# A nanobody on the lipase helper protein of Limnohabitans sp. 2KL-1: side chains at the interface

The target, which may be one domain of the full protein, reads: MSALQANLPAQVKAELDAPRQVLLLQHKVEQLREQGASDDEIYRLRAQTVNPEAAARLAELDREEAAWKNRIAQYQVARQQILQSGDSAAQQQAALQQLQMRQFSAQERPRLTAYEGP
The starting nanobody, numbered like the target straight along the chain shown, reads: QVQLQESGGGLVQAGGSLRLSCKASGIHDSGRVTTWYRQAPGKERELVALIFVVFLKQTVDSVKGRFTISRDNVQNTVYLEMNNLKPEDTAVYYCNAYGGFFDGEYWGQGTQVTVSS

Everything said here about structure or binding comes out of a computer model; none of it has been measured.

## Across the three binding loops

Trial 1 makes four mutations: Asp29 to Leu and Arg32 to Tyr in the first loop (CDR1), Phe55 to Asp in the second (CDR2), and Tyr98 to Arg in the third (CDR3). In the starting design, Asp29 forms a salt bridge with target Arg111. Arg32 pairs with target Asp62 and Glu65, though target Arg46, of like charge, is close by. Phe55 lies against target Arg57, and Tyr98 against target Gln26 and Glu30. With these four mutations, the predicted hold of the binder on the target loosens greatly. The model settles on no reliable placement, so the new contacts are unknown. One likely factor is charge: Leu29 and Tyr32 cannot form the salt bridges of the residues they replace. The four effects can't be separated.

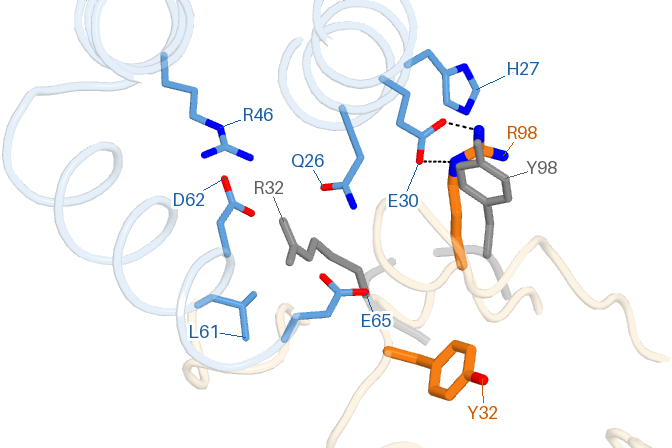
Tyr98 to Arg and Arg32 to Tyr, with the old side chains in gray, the new ones in orange and target residues including Gln26, Glu30, Asp62 and Glu65 in blue. Each close-up shows one of several predicted models, with close polar atoms joined by dashes; the discussion ignores those that don't recur across predictions.

Trial 2 starts again from the original design, still the incumbent. The mutations are His28 to Pro and Gly31 to Tyr in CDR1, and Phe52 to Leu and Thr59 to Leu in CDR2. His28 touches target Pro110 and Arg111, Phe52 touches target Val22 and Gln26, Thr59 only grazes target Pro19, and Gly31 has no steady contact. Binding strength for this four-mutation variant is predicted to be higher than for the incumbent, by a plain margin. Leu52 now sits against target Val22 and Leu58, a greasy side chain among greasy neighbors, which may help. Pro28 keeps only Arg111, and positions 31 and 59 are as before. Elsewhere, Leu56 gains target Val50, and Phe101 gains target Ile72 and Tyr115. Credit belongs to the set, and all four mutations are carried forward.

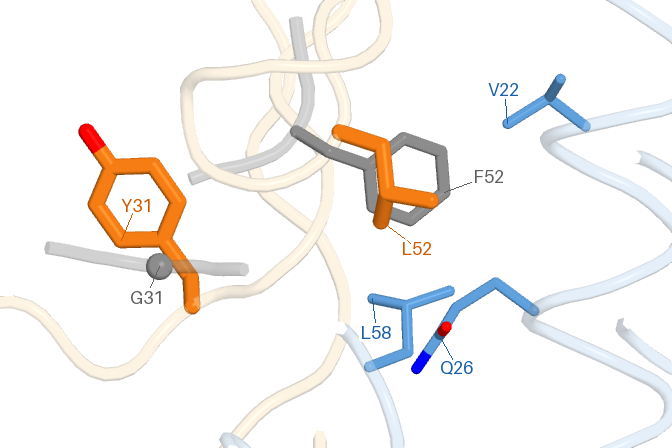
Phe52 to Leu and Gly31 to Tyr, drawn with target Val22, Gln26 and Leu58.

Trial 3 builds on that new incumbent with Arg32 to Tyr, Leu52 to Ile, Leu56 to Ile and, in CDR3, Gly100 to Leu. Arg32 keeps its salt bridges to target Asp62 and Glu65 and also lies against Gln26 and Leu61. Leu52 touches target Val22 and Leu58, Leu56 touches Val22 and Val50, and Gly100 touches nothing steadily. The verdict on this set is a predicted loss, and a large one. Again no trustworthy placement emerges. Losing the positive charge at position 32 is a plausible contributor, but the set doesn't isolate it.

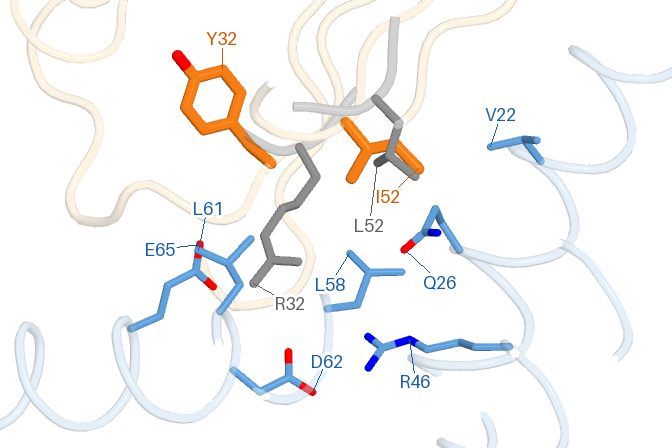
Arg32 to Tyr and Leu52 to Ile, drawn with target residues including Val22, Leu58, Asp62 and Glu65.

Trial 4 combines Ser30 to Lys, Arg32 to Leu, Leu50 to Arg and Phe101 to Pro. Ser30 has no steady contact. Arg32 holds its acidic pair, Leu50 in CDR2 nestles against target Pro19, Val22 and Leu23, and Phe101 in CDR3 lies against target Trp68, Lys69, Ile72 and Tyr115. What is modeled in this case is a change at all four positions, and it appears to impair predicted binding severely. The new contacts can't be read with any confidence. A reasonable inference is that a charged Arg50 suits the greasy surface around Val22 and Leu23 poorly, while Leu32 gives up a charge that the acids favor.

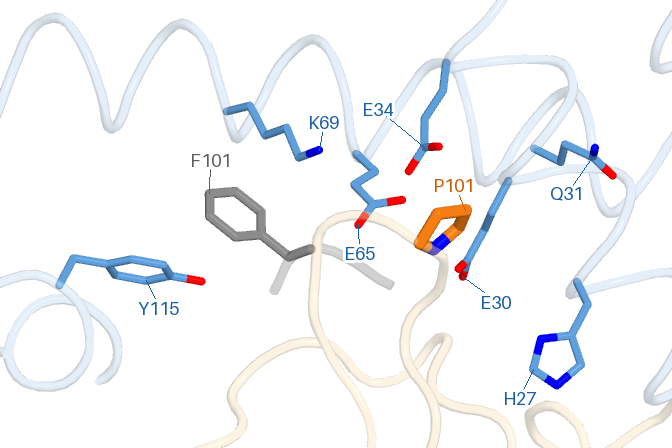
Phe101 to Pro, with the variant laid onto the earlier design's pose, near target residues including Glu65, Lys69 and Tyr115.

## The second loop at positions 55 and 50

Trial 5 is a single mutation, Phe55 to His. In the incumbent, Phe55 rests against target Ala54, Arg57 and Leu58. Consider the His55 variant, which tends to worsen predicted binding, plainly though not drastically. His55 gains a hydrogen bond to target Arg57 and still touches that residue, but it loses Ala54 and Leu58. Phe101, over in CDR3, also loses Ile72. The likely reason is polarity: His is less greasy than Phe, and one hydrogen bond may not repay the lost nonpolar contact.

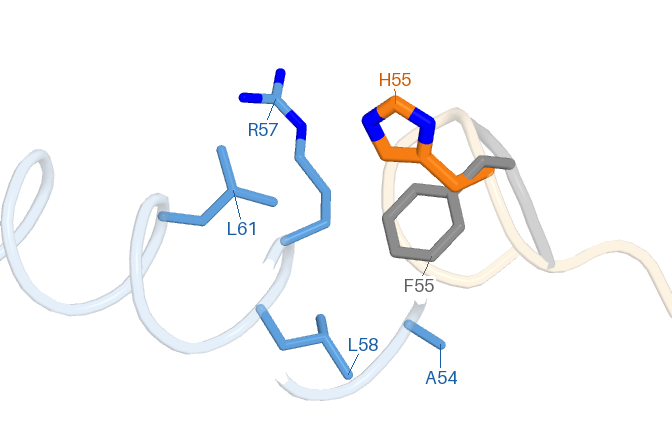
Phe55 to His, drawn with target Ala54, Arg57, Leu58 and Leu61.

Trial 6 pairs Leu50 to Phe with Phe55 to Trp. Leu50 touches target Pro19, Val22 and Leu23; Phe55 has the three neighbors just named. After this double mutation, the binder is predicted to hold on to the target more loosely than the incumbent does, again by a plain margin. Oddly, both new residues keep every partner of the old ones. The losses lie elsewhere: Val33 and Tyr98 both let go of target Gln26, and Leu56 lets go of Val22. Perhaps the extra bulk disturbs the neighboring fit, but which of the two larger rings matters is open.

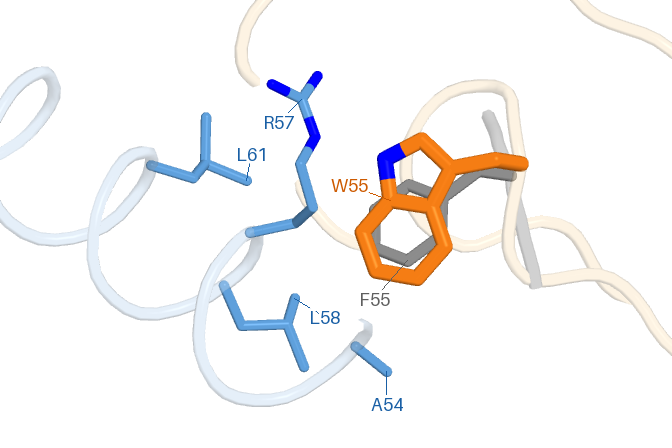
Phe55 to Trp, drawn with target Ala54, Arg57, Leu58 and Leu61.

## The third loop at 98 and 100, and the second at 58

Trial 7 changes Tyr98 to Phe and Gly100 to Gln. Tyr98 lies against target Gln26, His27 and Glu30 and hydrogen-bonds to His27 and Glu30, while Gly100 has no steady contact. With both mutations in place, the predicted hold of the binder on the target loosens, plainly. Phe98 still touches Gln26 and His27, but both hydrogen bonds are gone, as expected for a side chain without a hydroxyl. Gln100 merely grazes target Glu30, Arg33, Asp62 and Glu65. Leu47 gains Arg20, and Phe101 loses Ile72. The missing hydroxyl is a sensible suspect, though Gln100 may share the blame.

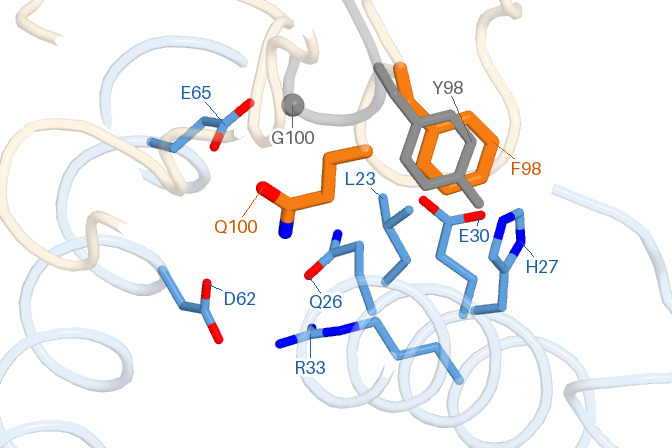
Tyr98 to Phe and Gly100 to Gln, drawn with target residues including Gln26, His27, Glu30 and Glu65.

Trial 8 is Gln58 to Arg alone. Gln58, late in CDR2, touches target Ala18, Pro19 and Val22. Binding strength for the Arg58 variant is predicted to be higher than for the incumbent, by a plain margin. Arg58 keeps Ala18 and Pro19 but drops Val22. Elsewhere, Asp29 gains a hydrogen bond to target Trp68, Leu47 gains Arg20, and Val60 gains Pro19. Arg58's own contacts don't explain the improvement; the changes elsewhere may contribute. Arg58 is carried forward.

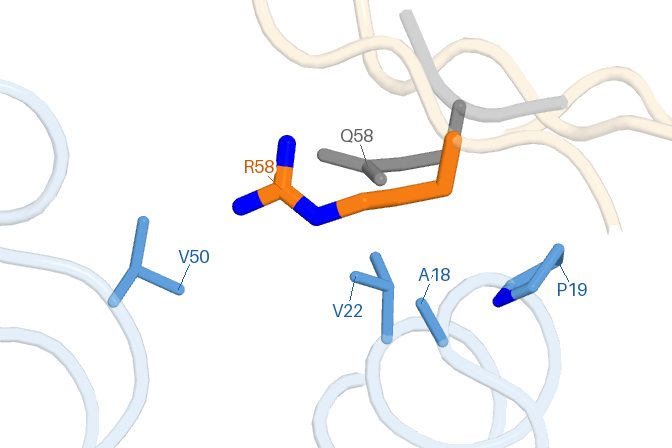
Gln58 to Arg, drawn with target Ala18, Pro19, Val22 and Val50.

## Several loops at once

Trial 9 takes that new incumbent and makes Pro28 to Leu, Arg32 to Tyr, Leu59 to Gln and Gly99 to Asp. Pro28 now sits against target Ala114 and Tyr115, Arg32 pairs with Asp62 and Glu65, Leu59 grazes Pro19, and Gly99 grazes Glu30. The verdict on the four together is a predicted loss, a large one, with no dependable placement to inspect. Charge offers the simplest inference: Tyr32 gives up the salt bridges, and Asp99 puts a negative charge near target Glu30, also negative. The split between the four is unknown.

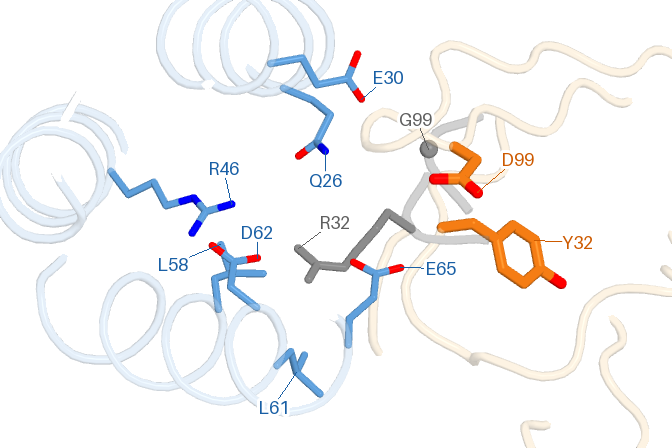
Arg32 to Tyr and Gly99 to Asp, with the variant laid onto the earlier design's pose, near target residues including Glu30, Asp62 and Glu65.

Trial 10 changes two CDR3 residues, Tyr98 to Arg and Asp103 to Gly. Tyr98 has the contacts and hydrogen bonds described earlier, to Gln26, His27 and Glu30; Asp103 has no steady contact. What is modeled in this case is the pair together, and it appears to enhance predicted binding to the target, plainly. Arg98 lies against target His27 and forms a salt bridge with Glu30, and Gly103 still touches nothing steadily. Asp29 loses its links to Trp68, Arg111 and Tyr115, so the gain comes in spite of some lost contacts. Opposite charges meeting at Glu30 are a likely help, but the share due to Gly103 is unresolved. Both mutations are carried forward.

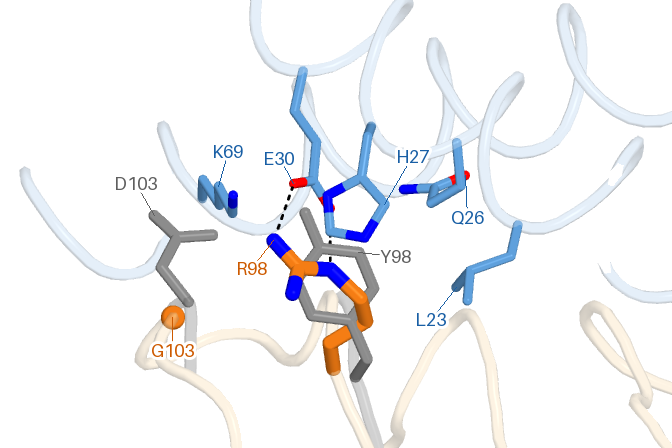
Tyr98 to Arg and Asp103 to Gly, drawn with target residues including Gln26, His27 and Glu30.

Trial 11 sets Arg32 to Tyr, Phe55 to Asp, Phe101 to Arg and Phe102 to Thr in the new incumbent. Arg32 holds its two acids, Phe55 lies on Ala54, Arg57 and Leu58, Phe101 lies on Trp68, Lys69, Ile72 and Tyr115, and Phe102 touches Tyr115. Consider this quadruple variant, which tends to worsen predicted binding by a large margin. This time there are contacts to read. Tyr32 touches target Leu58, Leu61 and Asp62 and hydrogen-bonds to Asp62, but forms no salt bridge. Asp55 has no steady contact. Arg101 pairs with target Asp39 but crowds Arg33, and Thr102 hydrogen-bonds to Lys69. The likely trouble is that new polar links don't make up for the lost charge pairs and aromatic contacts.

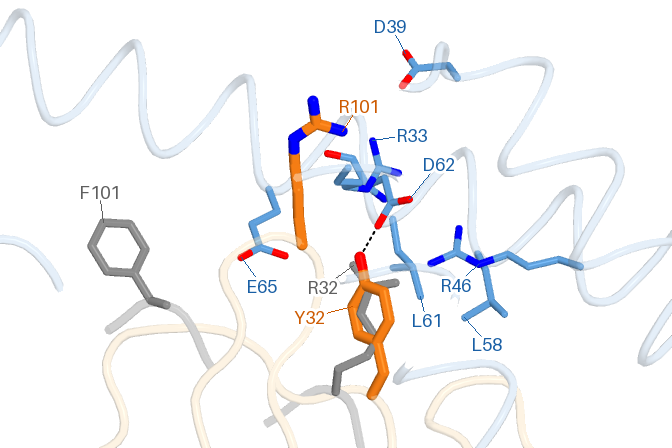
Arg32 to Tyr and Phe101 to Arg, drawn with target residues including Arg33, Asp39, Asp62 and Glu65.

## Positions 56, 33 and 100

Trial 12 is Leu56 to Tyr alone. Leu56 sits against target Val22 and Val50. After this mutation, the binder is predicted to hold on to the target far more loosely than the incumbent does. Yet Tyr56 touches the same two valines. Phe55 loses Leu58, while Phe101 swaps Ile72 for Glu65. Tyr is larger and more polar than Leu, which may fit this greasy spot less well, but the contacts alone don't account for so large a drop.

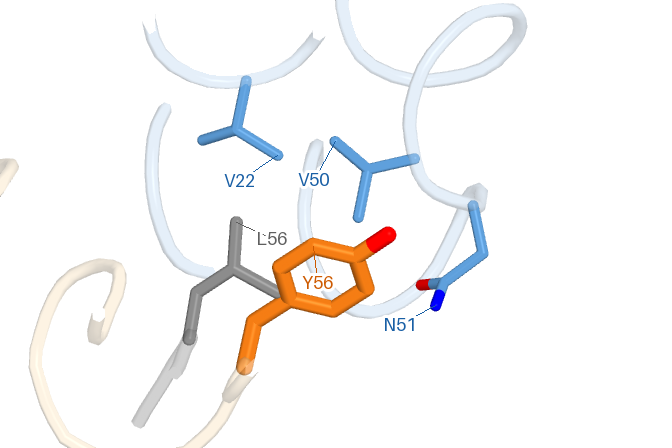
Leu56 to Tyr, drawn with target Val22, Val50 and Asn51.

Trial 13 combines Val33 to Ile with Gly100 to Leu. Val33 touches target Gln26; Gly100 has no steady contact. With these two mutations, the predicted hold of the binder on the target loosens, plainly. Ile33 still touches Gln26, and Leu100 forms a hydrogen bond to Gln26 through its backbone. Meanwhile Arg32 loses its salt bridge with Asp62, and Leu52 loses Val22. The lost charge pair is a plausible cost, whichever mutation brings it about.

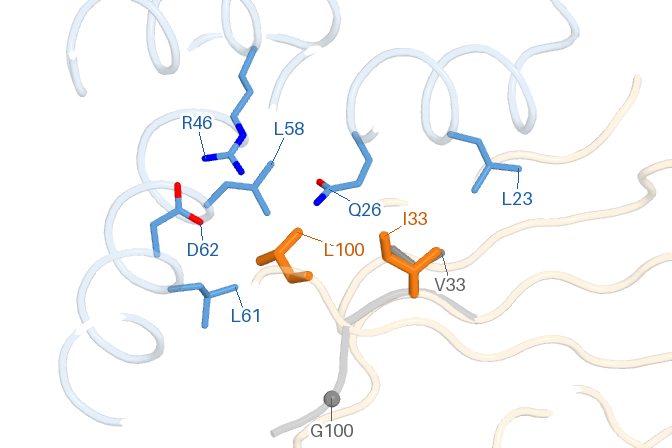
Gly100 to Leu and Val33 to Ile, with the old binder laid onto the new pose, near target residues including Leu23, Gln26 and Asp62.

Trial 14 isolates Gly100 to Leu, from the same contact-free glycine. Binding strength for the Leu100 variant is predicted to be much lower than for the incumbent. Leu100 lies against target Glu65, and no other contact is reported lost. A greasy side chain beside an acidic one is a modest match at best, but the contacts don't really explain a drop this large.

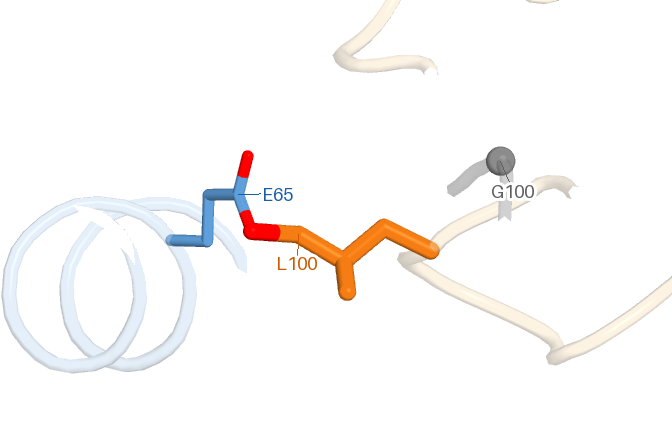
Gly100 to Leu, drawn with target Glu65.

Trial 15 joins Gly100 to Leu with Phe102 to Thr. Phe102 touches target Tyr115. The verdict on the pair is a predicted loss, plain but less severe than for Leu100 alone. Leu100 again meets Glu65, while Thr102 only skims Ala114 and Tyr115. Arg98 loses His27, and Phe101 loses Lys69 and Ile72. Thr is small and not aromatic, so weaker contact with Tyr115 makes sense; why the pair fares less badly than Leu100 alone is unclear.

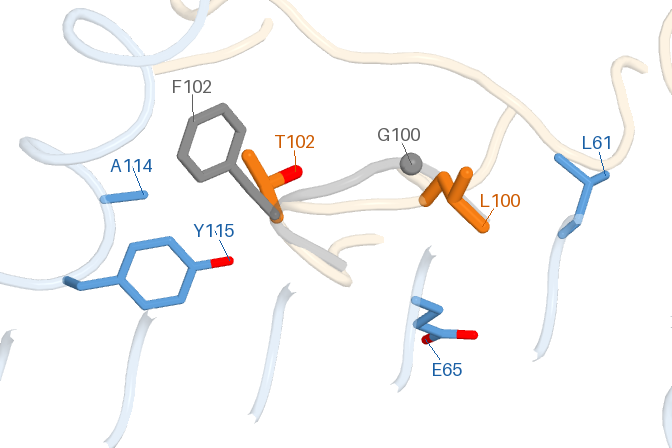
Phe102 to Thr and Gly100 to Leu, with the old binder laid onto the new pose, near target Leu61, Glu65, Ala114 and Tyr115.

Trial 16 joins Gly100 to Leu with Leu59 to Thr. Leu59 just brushes target Pro19. What is modeled in this case is the pair, and it appears to impair predicted binding badly. Thr59 brushes Ala18 and Pro19, and Leu100 sits against Glu65. Asp29 regains its salt bridge with Arg111, but Val33 loses Gln26, and Leu52 trades Val22 for Gln26. Since Leu100 alone also brings a large predicted loss, it may be enough to explain this one.

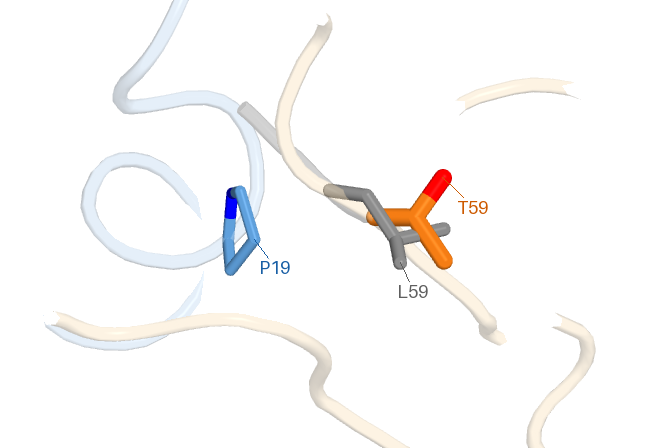
Leu59 to Thr, drawn with target Pro19.

Trial 17 joins Gly100 to Leu with Phe55 to Asp. Phe55 still has Ala54, Arg57 and Leu58 beneath it. Consider this pair, which tends to worsen predicted binding, again by a large margin. Asp55 barely reaches Arg57 and forms no salt bridge with it, while Leu100 lies against Leu61. Leu56 loses Val22, and Arg98 loses His27. Asp is small and charged, so it can't replace the broad nonpolar contact of Phe, though Leu100 clouds the reading.

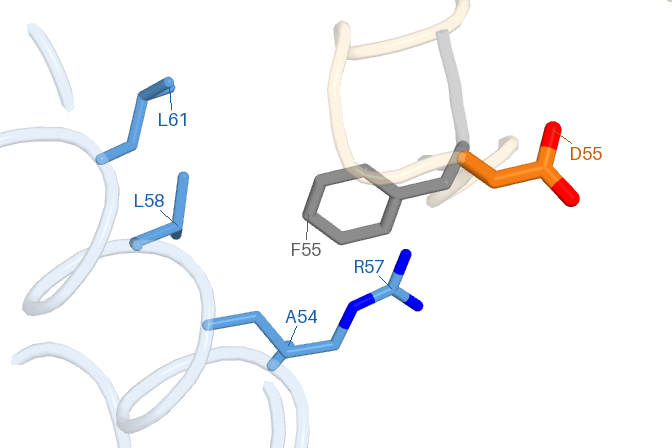
Phe55 to Asp, drawn with target Ala54, Arg57, Leu58 and Leu61.

## All three loops, then position 59

Trial 18 makes Val33 to Asn, Leu56 to Val, Arg58 to Tyr and Arg98 to Tyr. Val33 touches Gln26, Leu56 touches Val22 and Val50, Arg58 touches Ala18 and Pro19, and Arg98 holds His27 and Glu30. After these four mutations, the binder is predicted to hold on to the target far more loosely than the incumbent does. Asn33 hardly meets Leu23 and Gln26, and Val56 keeps only Val50. Tyr58 gains Val22, and Tyr98 recovers its hydrogen bonds to His27 and Glu30 but not the salt bridge. Losing that charge pair and trimming Leu56 may both cost something, in unknown proportion.

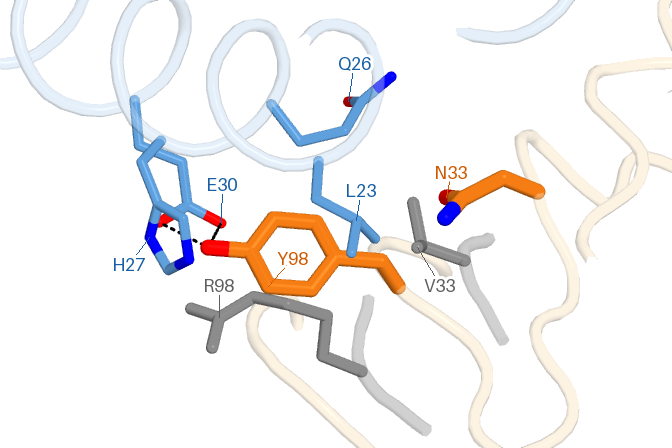
Arg98 to Tyr and Val33 to Asn, drawn with target Leu23, Gln26, His27 and Glu30.

Trial 19 is Leu59 to Thr by itself, at the residue that brushes Pro19. With this mutation, the predicted hold of the binder on the target is about unchanged. Thr59 brushes Pro19 just as Leu59 does. So slight a contact plausibly leaves little to gain or lose, and the incumbent stays as it is.

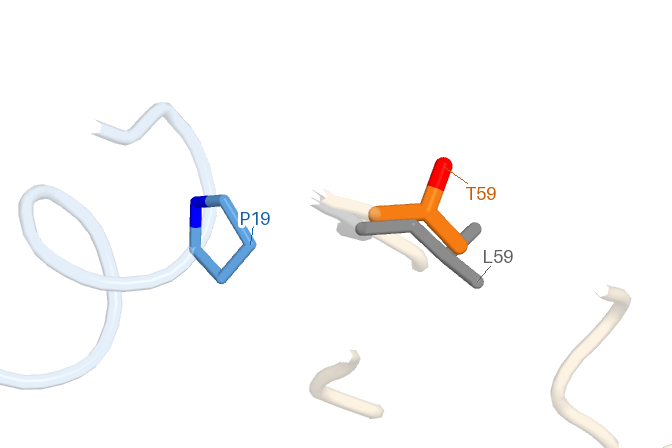
Leu59 to Thr, drawn with target Pro19.

## What this target wants from a binder

The best design overall is the one from trial 10, predicted to bind far better than the start, with moderate confidence in its modeled interface. It carries Pro28, Tyr31, Leu52, Arg58, Leu59, Arg98 and Gly103, and reads: QVQLQESGGGLVQAGGSLRLSCKASGIPDSYRVTTWYRQAPGKERELVALILVVFLKRLVDSVKGRFTISRDNVQNTVYLEMNNLKPEDTAVYYCNARGGFFGGEYWGQGTQVTVSS

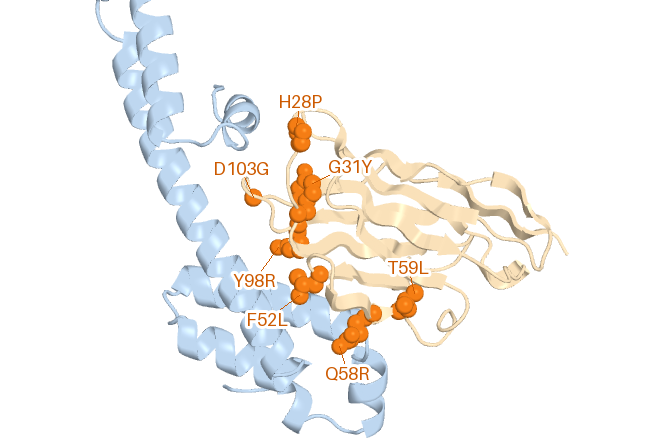
The whole final complex, with the target in pale blue, the binder in pale orange and the side chains that differ from the start as orange spheres.

The predictions favor a greasy second loop against the target's helices. Leu50, Leu52 and Leu56 meet a patch around Val22, and Phe55 covers Ala54, Arg57 and Leu58. At 55, a lone His costs binding in the model, and Asp appears only in sets that fare far worse. At 56, Tyr alone does great predicted harm. Changes at 50 and 52 come only in company, so Leu there is a sensible default, not a proven need.

Charge matters at two places. Arg32 faces Asp62 and Glu65, and every set that replaces it with Tyr or Leu falls far behind, though none isolates it. At 98, the predictions lean toward Arg, which pairs with Glu30, over Tyr; Phe, without charge or hydroxyl, comes in a losing pair. Arg58 earns its place alone, for reasons the contacts leave open.

In the third loop, Phe101 and Phe102 offer aromatic contact near Tyr115, and the sets that replace them all lose ground. Gly100 is best left small: Leu there is strongly disfavored even by itself. Position 59 is forgiving, at least between Leu and Thr.

What to avoid, then, is polar or charged residues in the greasy patch, the loss of positive charge opposite the target's acids, and added bulk at position 100. A new contact is no guarantee either: several variants gain one and are still predicted to bind worse.